The target is a bacterial dihydrofolate reductase: MRISAIAAIDQRGVLGKNNTIPWHLPADLKYFKKITLNHAVVMGSKTYASIGKPLPHRTNIILSKNPKYSAEGCLVFSSPKESIDYAKNHGIEEFFVIGGAQIFKAFWPSITKIYLTKIDTIVEGGDTWFPSLGSEWTLTNSDCFTADEKNPYDYCFCEYIKHNG

The starting design is a 91-residue minibinder: GKYPDLPEEEMKRRFIALMKQLYENPDSLTPEEIEERLKEILGRSFARVKQSIDDYKSGKVKSAKELRSQMIDTMIAYLDFEEEDFKDIDY

In silico complex, binder last:
């Protein structure tokens, strides 16, 4: 089973501001759906609250330390290990960590692939960050686009793999 | 809560109808009326469009077309809508 992260960041690595995504980028919304569709996704309860309902056609997993937390249509686990064990036991081929920042950090030792959208902007007052990529990460794909009528930023869809170094 | 989730097909029908209303008659509803309709239609999924409607109310989103575009893009991305559901609407 592969454990992947998927995220979008500004030029400084910012994921969000005040529990919101600080841009509207339809191309990234479509990319997120394309990459994650028919797979498992794992997120924190704050991220789930911002989505509102389970993402369709995906296994929705929420990490919460609150033993009374539940969410209709979602699986709830208290640790990354429990969620990973569940995914392995159910034949899940790829498991997507979708945020927020604490969840990326919690899964970081287990993540071997990153789908990272780099958006050519600087968010003032950003308060959540994606982890820094060290030398163990190799850029394997970069697909870049200029702003257009619906997408008001330049952006690149980047893929990184963790090499056995 | 105050805004229970509707059955999915009813939610979809009413959301498409609201987008068509905003397309055909962009001044028919105030931003506050649009927000209330969205809460009624989307229930928990209102969370996904809250930023777009807040930006419209503040003037950061400057037109009904831009609001409609953001909401439709979001619904296709996060809910079980397709582009064809909005084929009669320029967004």
């Amino acid at each position: 089973m592969r454990i992947s992260a998927i995220a979008a960041i500004d030029q400084r690595g910012v994921l969000g501001k005040n529990n919101t995504i600080p841009w509207h980028l339809p191309a990234d919304l479509k990319y997120f759906k394309k990459i994650t569709l028919n797979h498992a996704v794992v997120m924190g309860s704050k991220t789930y609250a911002s989505i509102g309902k389970p993402l369709p056609h995906r296994t929705n997993i929420i990490l919460s330390k609150n033993p009374k937390y539940s969410a209709e249509g979602c699986l709830v686990f208290s640790s990354p290990k429990e969620s990973i064990d569940y995914a392995k036991n159910h034949g899940i081929e790829e498991f997507f960590v979708i945020g927020g920042a604490q969840i990326f950090k919690a899964f970081w030792p287990s993540i071997t692939k990153i789908y990272l959208t780099k958006i050519d902007t600087i968010v003032e007052g950003g308060d959540t960050w994606f982890p820094s990529l060290g030398s163990e990460w190799t850029l394997t794909n970069s697909d870049c686009f200029t702003a257009d009528e619906k997408n008001p930023y330049d952006y690149c869809f980047c893929e990184y793999i963790k090499h056995n170094g | 809560g105050k805004y229970p989730d509707l059955p999915e097909e009813e939610m979809k029908r009413r959301f498409i109808a609201l987008m068509k209303q905003l397309y055909e008659n962009p001044d028919s509803l105030t931003p506050e009326e649009i927000e209330e309709r969205l809460k009624e239609i989307l229930g928990r999924s209102f969370a996904r469009v809250k930023q777009s409607i807040d930006d419209y109310k503040s003037g950061k989103v400057k037109s009904a077309k831009e609001l409609r575009s953001q909401m439709i893009d979001t619904m296709i991305a996060y809910l079980d809508f397709e582009e064809e559901d909005f084929k009669d609407i320029d967004y």

The binder's third helix lies against target Thr20 and the stretch from Ser50 to Lys53. Its fourth helix and the following loop reach target His24, Pro26, Leu29, Lys30, Lys33, Leu55, Pro56, His57 and Lys150. Every structure and binding effect here is inferred by computation, not observed. Each variant makes swaps in the incumbent, the best binder so far, and is compared with it.

Q: Asp73, in the fourth helix, hydrogen-bonds to target His24, rests on Pro26 and forms a salt bridge with Lys150. Is aspartate 73 to proline an upgrade?

A: Yes, a predicted upgrade, and the new incumbent. Proline keeps only Pro26, but binder Tyr78 reaches target Ile51 and binder Phe81 gains a backbone hydrogen bond to target Lys33. A small shift in seating may outweigh the lost polar contacts.

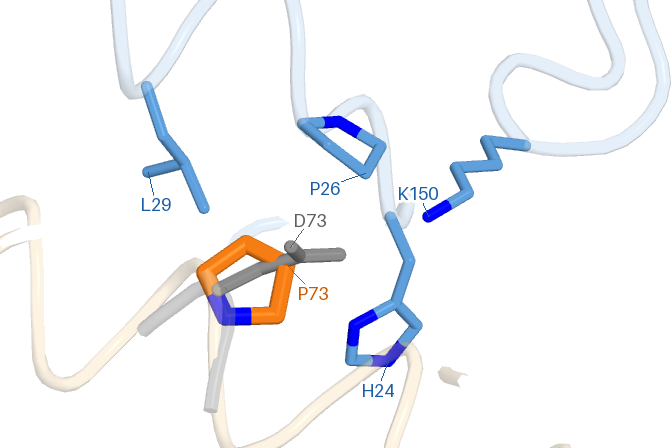
Aspartate 73 to proline, with the old side chain gray, the new one orange, and target His24, Pro26, Leu29 and Lys150 blue. Throughout, dashed lines are the polar contacts of just the one model drawn; a bond that most other predictions lack is treated as absent in the text.

Q: Loop residue Asp80 lies against target Pro56 and hydrogen-bonds to His57. What is the net effect of aspartate 80 to alanine?

A: No net effect is predicted, so the incumbent stays. Alanine only grazes Pro56, while binder Ser45 gains a hydrogen bond to the target's Ile51 backbone. The His57 bond appears dispensable.

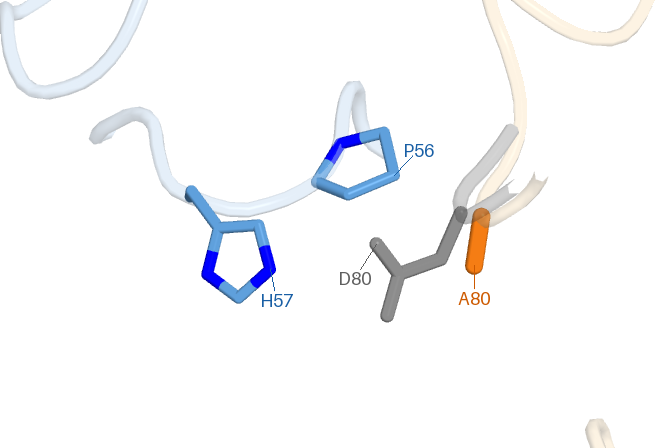
Aspartate 80 to alanine, near target Pro56 and His57.

Q: Ala77, in the fourth helix, sits against target Leu29. Is binding lost with alanine 77 to histidine?

A: Yes, predicted binding declines, and alanine stays. Histidine touches target Lys30 as well as Leu29, but binder Glu83 loses its salt bridge to Lys30, and the recent Tyr78 and Phe81 contacts disappear. The ring probably crowds a tight spot.

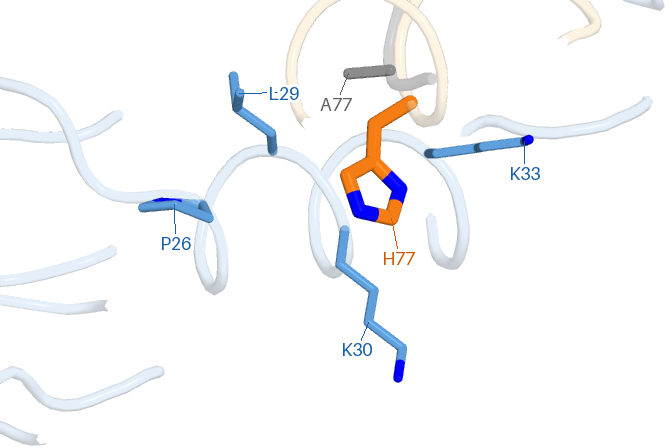
Alanine 77 to histidine, among target Pro26, Leu29, Lys30 and Lys33.

Q: Arg48, in the third helix, touches target Ile51 and hydrogen-bonds to the Ser50 backbone. Is arginine 48 to methionine an upgrade?

A: Yes, a computed upgrade, which becomes the incumbent. Methionine keeps Ile51 and bonds to Ser50 backbone to backbone. Binder Ser45 bonds to the target's Ile51 backbone, and binder Tyr78 trades target Ile51 for Phe32. A flexible, uncharged chain plausibly suits this greasy patch.

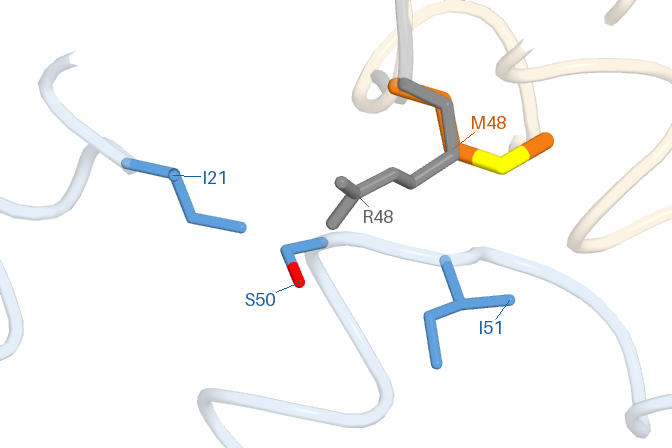
Arginine 48 to methionine, beside target Ile21, Ser50 and Ile51.

Q: Leu42, in the second helix, grazes target Lys53, and loop residue Glu83 pairs with target Lys30. What is the net effect of leucine 42 to phenylalanine with glutamate 83 to aspartate?

A: A net loss in predicted binding, so neither is kept. Aspartate preserves the salt bridge, phenylalanine finds no lasting contact, and binder Ser45 replaces Asp5 against target Lys53. These contacts do not explain the loss or say which swap causes it.

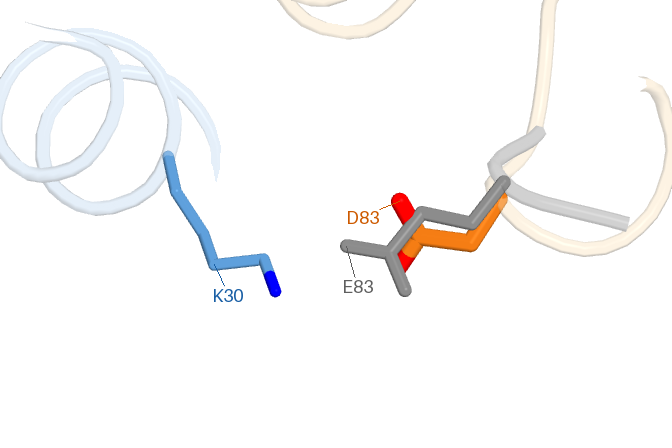
Glutamate 83 to aspartate, next to target Lys30.

Q: Met48 touches target Ile51 and shares a backbone hydrogen bond with Ser50. Is binding lost with methionine 48 to phenylalanine?

A: Yes, predicted binding falls steeply, and methionine stays. The ring still touches Ile51, but the Ser50 bond goes, as do contacts from binder Asp5, Arg44 and Ser45 to target Lys53, Gly52 and Ile51, respectively. Greasiness alone seems insufficient, since a rigid ring may pry this edge away.

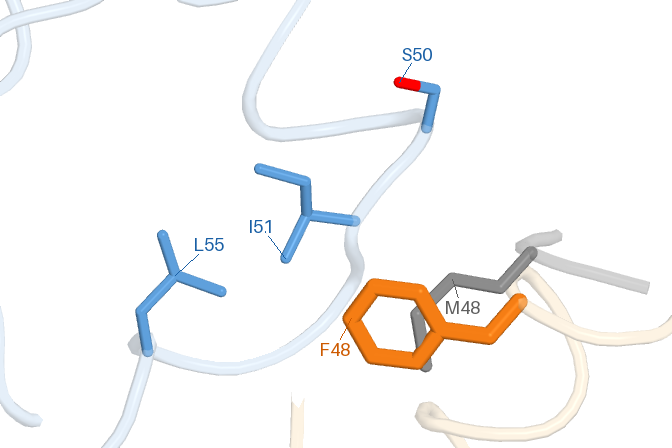
Methionine 48 to phenylalanine, near target Ser50, Ile51 and Leu55.

Q: Ala77 meets target Leu29, and Asp80 meets target Pro56 and His57. Is alanine 77 to glutamate with aspartate 80 to asparagine an upgrade?

A: No, a modelled downgrade, and both are dropped. Asparagine keeps aspartate's contacts, and glutamate adds target Lys30 and Lys33 without forming a salt bridge. Binder Ser45 and Met48 lose their hydrogen bonds to the target, and Asp5 leaves target Lys53. Crowding at 77 would fit the histidine result, though the pairing leaves the cause open.

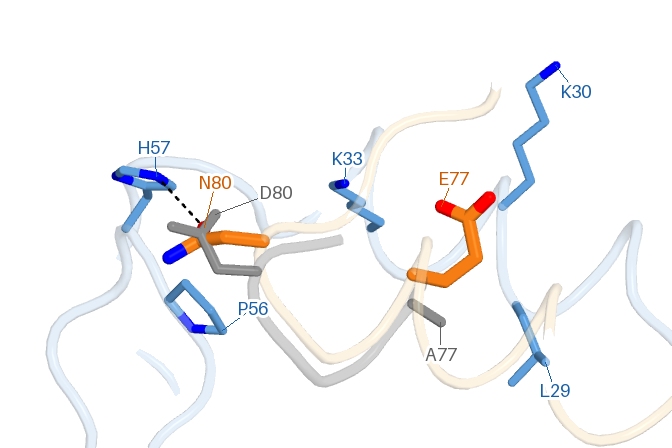
Alanine 77 to glutamate and aspartate 80 to asparagine, with target Leu29, Lys30, Lys33, Pro56 and His57.

Q: Pro73 rests on target Pro26, and loop residue Leu79 on target Lys53. What is the net effect of proline 73 to aspartate with leucine 79 to serine?

A: A net gain in predicted binding, and both enter the incumbent. Aspartate recovers its bonds to target His24 and Lys150, while serine just brushes target Lys33 and Pro56. Binder Ala47 reaches target Ile51, and binder Gln51 bonds to the target's Ile21 backbone. Some contacts around target Ile51 to Lys53 lapse, and binder Arg44 nears the like-charged Lys53. Since proline beat aspartate earlier, the best choice at 73 may depend on its surroundings, but neither swap can claim the gain alone.

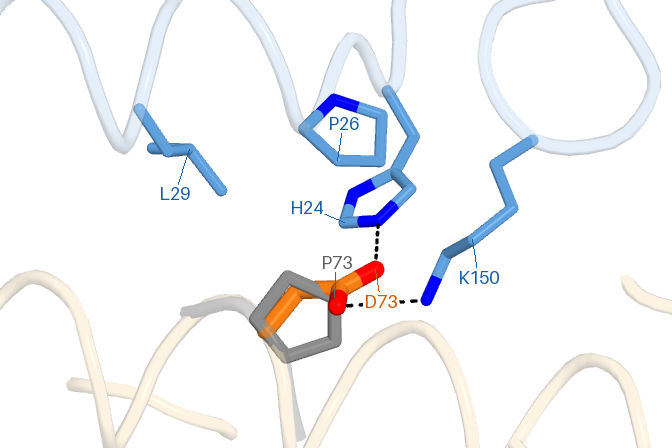
Proline 73 to aspartate, among target His24, Pro26, Leu29 and Lys150.

Q: Ala47, in the third helix, nestles against target Ser50 and Ile51, and Glu83 pairs with target Lys30. Is binding lost with alanine 47 to phenylalanine and glutamate 83 to isoleucine?

A: Yes, computed binding declines, and the incumbent holds. Phenylalanine touches target Gly52 instead, and isoleucine, having no charge, forfeits the salt bridge. Either change could be responsible.

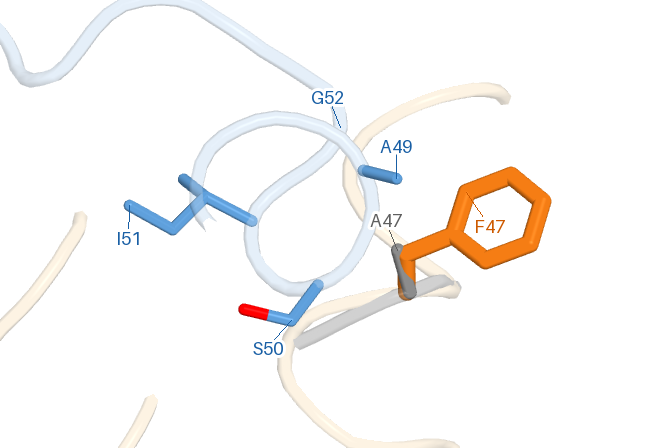
Alanine 47 to phenylalanine, beside target Ala49, Ser50, Ile51 and Gly52.

Q: Met48 now touches only target Ile51. Is methionine 48 to arginine an upgrade?

A: No, more of a predicted sidegrade, so methionine remains. Arginine keeps Ile51 and hydrogen-bonds to the target backbone at Ile51, Lys53 and Pro54, while binder Ala47 loses Ile51. Methionine's earlier edge thus seems to depend on context. What both offer, unlike phenylalanine, is a slender chain that bends.

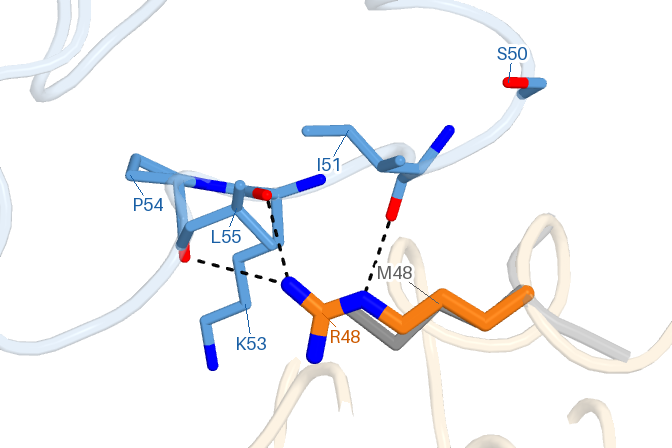
Methionine 48 to arginine, with target Ser50, Ile51, Lys53, Pro54 and Leu55.

Q: Gln70, in the fourth helix, leans on target His24. What is the net effect of glutamine 70 to tyrosine?

A: None is predicted, and glutamine stays. Tyrosine leans on the same histidine, and binder Ser79 gains a backbone hydrogen bond to target Lys33. There appears to be room for a ring, but no reward.

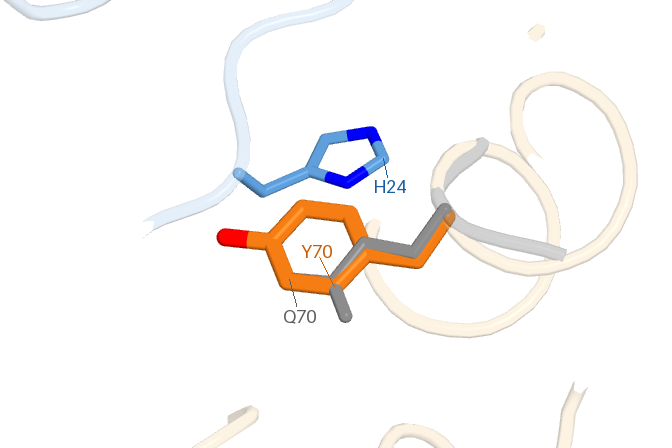
Glutamine 70 to tyrosine, against target His24.

Q: Ser69, in the same helix, skims target His24 and Lys150. Is binding lost with serine 69 to arginine?

A: No, it is preserved in the prediction, and the incumbent is unchanged. Arginine forms a salt bridge with target Glu149, and binder Ser79 again bonds to target Lys33, but binder Asp73 loses its bridge to Lys150. The gains and the loss may cancel.

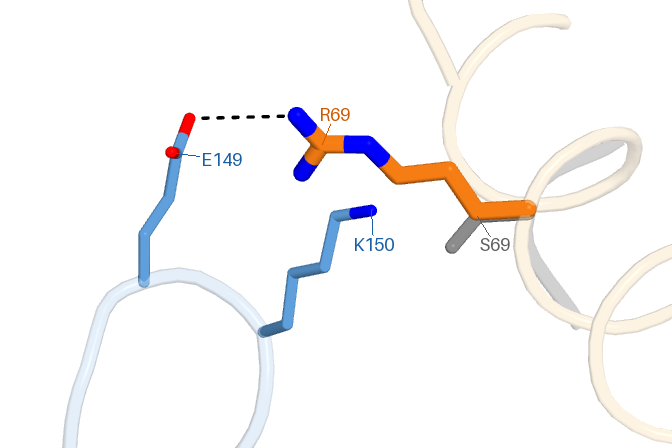
Serine 69 to arginine, near target Glu149 and Lys150.

Q: Lys65, also in the fourth helix, has no lasting target contact, while Asp73 engages target His24, Pro26 and Lys150. Is lysine 65 to methionine with aspartate 73 to phenylalanine an upgrade?

A: No, a computed sidegrade, and neither is adopted. Methionine stays clear of the target, and phenylalanine lies across target His24, Pro26 and Lys30. Binder Ser69 takes over hydrogen bonding to His24, while binder Ala47 loses target Ser50. Nonpolar contact may make up for the missing salt bridge.

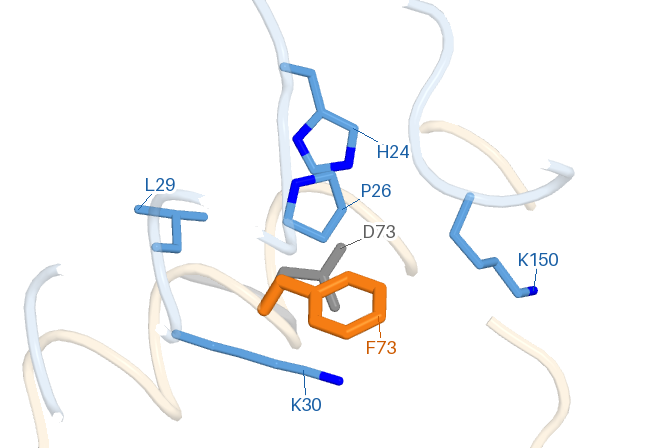
Aspartate 73 to phenylalanine, among target His24, Pro26, Leu29, Lys30 and Lys150.

Q: Loop residue Phe81 only brushes target Lys33. What is the net effect of phenylalanine 81 to tryptophan?

A: No net effect is expected, so phenylalanine stays. Tryptophan is just as peripheral, which probably leaves its extra surface unused. Binder Ser79 gains the backbone bond to target Lys33, and binder Tyr78 loses target Leu29.

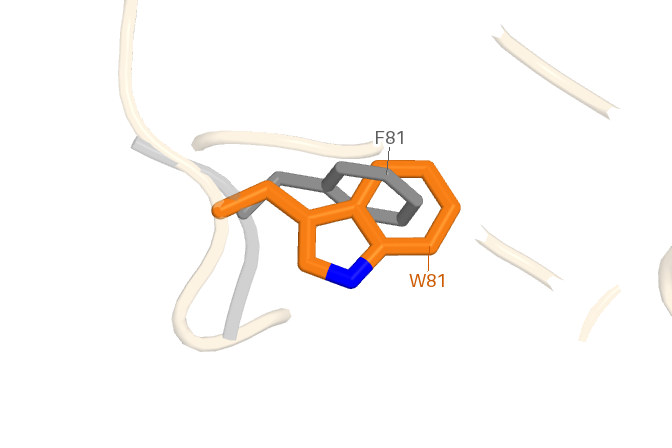
Phenylalanine 81 to tryptophan, with no target residue near enough to draw.

Q: Ser69 still only skims target His24 and Lys150. Is binding lost with serine 69 to asparagine?

A: No, predicted binding is preserved, and serine remains. Asparagine makes no lasting contact, and binder Asp73 again loses target Lys150. With no new salt bridge to compensate this time, that pairing looks less than essential.

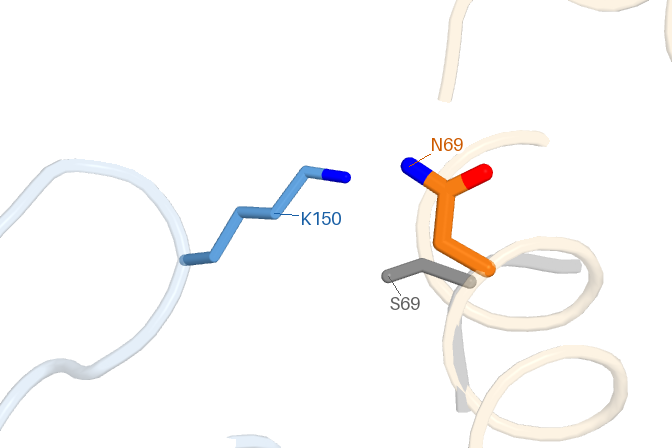
Serine 69 to asparagine, near target Lys150.

Q: Ala47 sits against target Ser50 and Ile51. Is alanine 47 to glutamine an upgrade?

A: No, a modelled sidegrade, and alanine is retained. Glutamine keeps Ile51 and exchanges Ser50 for Gly52, suggesting that a longer, flexible chain fits without adding much.

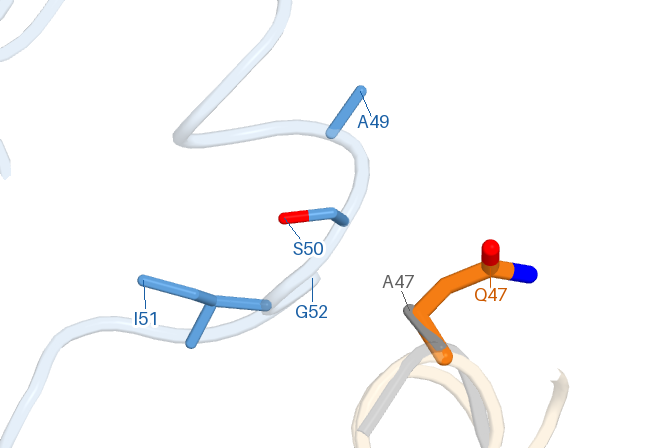
Alanine 47 to glutamine, beside target Ala49, Ser50, Ile51 and Gly52.

The best design overall carries arginine 48 to methionine and leucine 79 to serine, with the original Asp73 restored. It is predicted to bind far better than the start, and its modelled interface is a confident one.

Its sequence is: GKYPDLPEEEMKRRFIALMKQLYENPDSLTPEEIEERLKEILGRSFAMVKQSIDDYKSGKVKSAKELRSQMIDTMIAYSDFEEEDFKDIDY

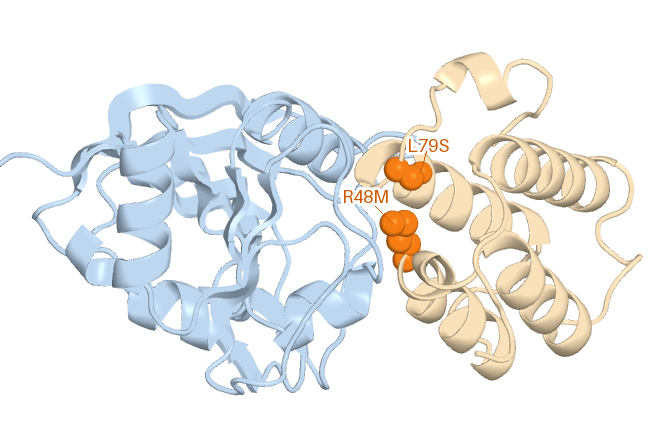
The final complex, with the target pale blue, the binder pale orange and the side chains that differ from the start as orange spheres.

What does this target want from a binder? The predictions favor a close nonpolar fit, with slender, flexible Met48 on target Ile51, small Ala77 on target Leu29, and Ala47 on target Ser50 and Ile51, where glutamine also serves. Binder Tyr78 spans target Leu29, Phe32, Ile51 and Leu55, while binder Gln51 and Ile76 hydrogen-bond to target Ile21 and Lys33, though none of these is tested by a swap.

Around that center, the predictions favor keeping Glu83 opposite target Lys30 and Asp73 together with Ser79, with the caveat that this support comes from paired swaps. Position 73 stays on target Pro26 whether it is aspartate, proline or phenylalanine. Positions 69, 70, 80 and 81 tolerate the changes tried without predicted gain. The things to avoid are a rigid ring at 48, a larger side chain at 77, and the assumption that more contacts mean better predicted binding.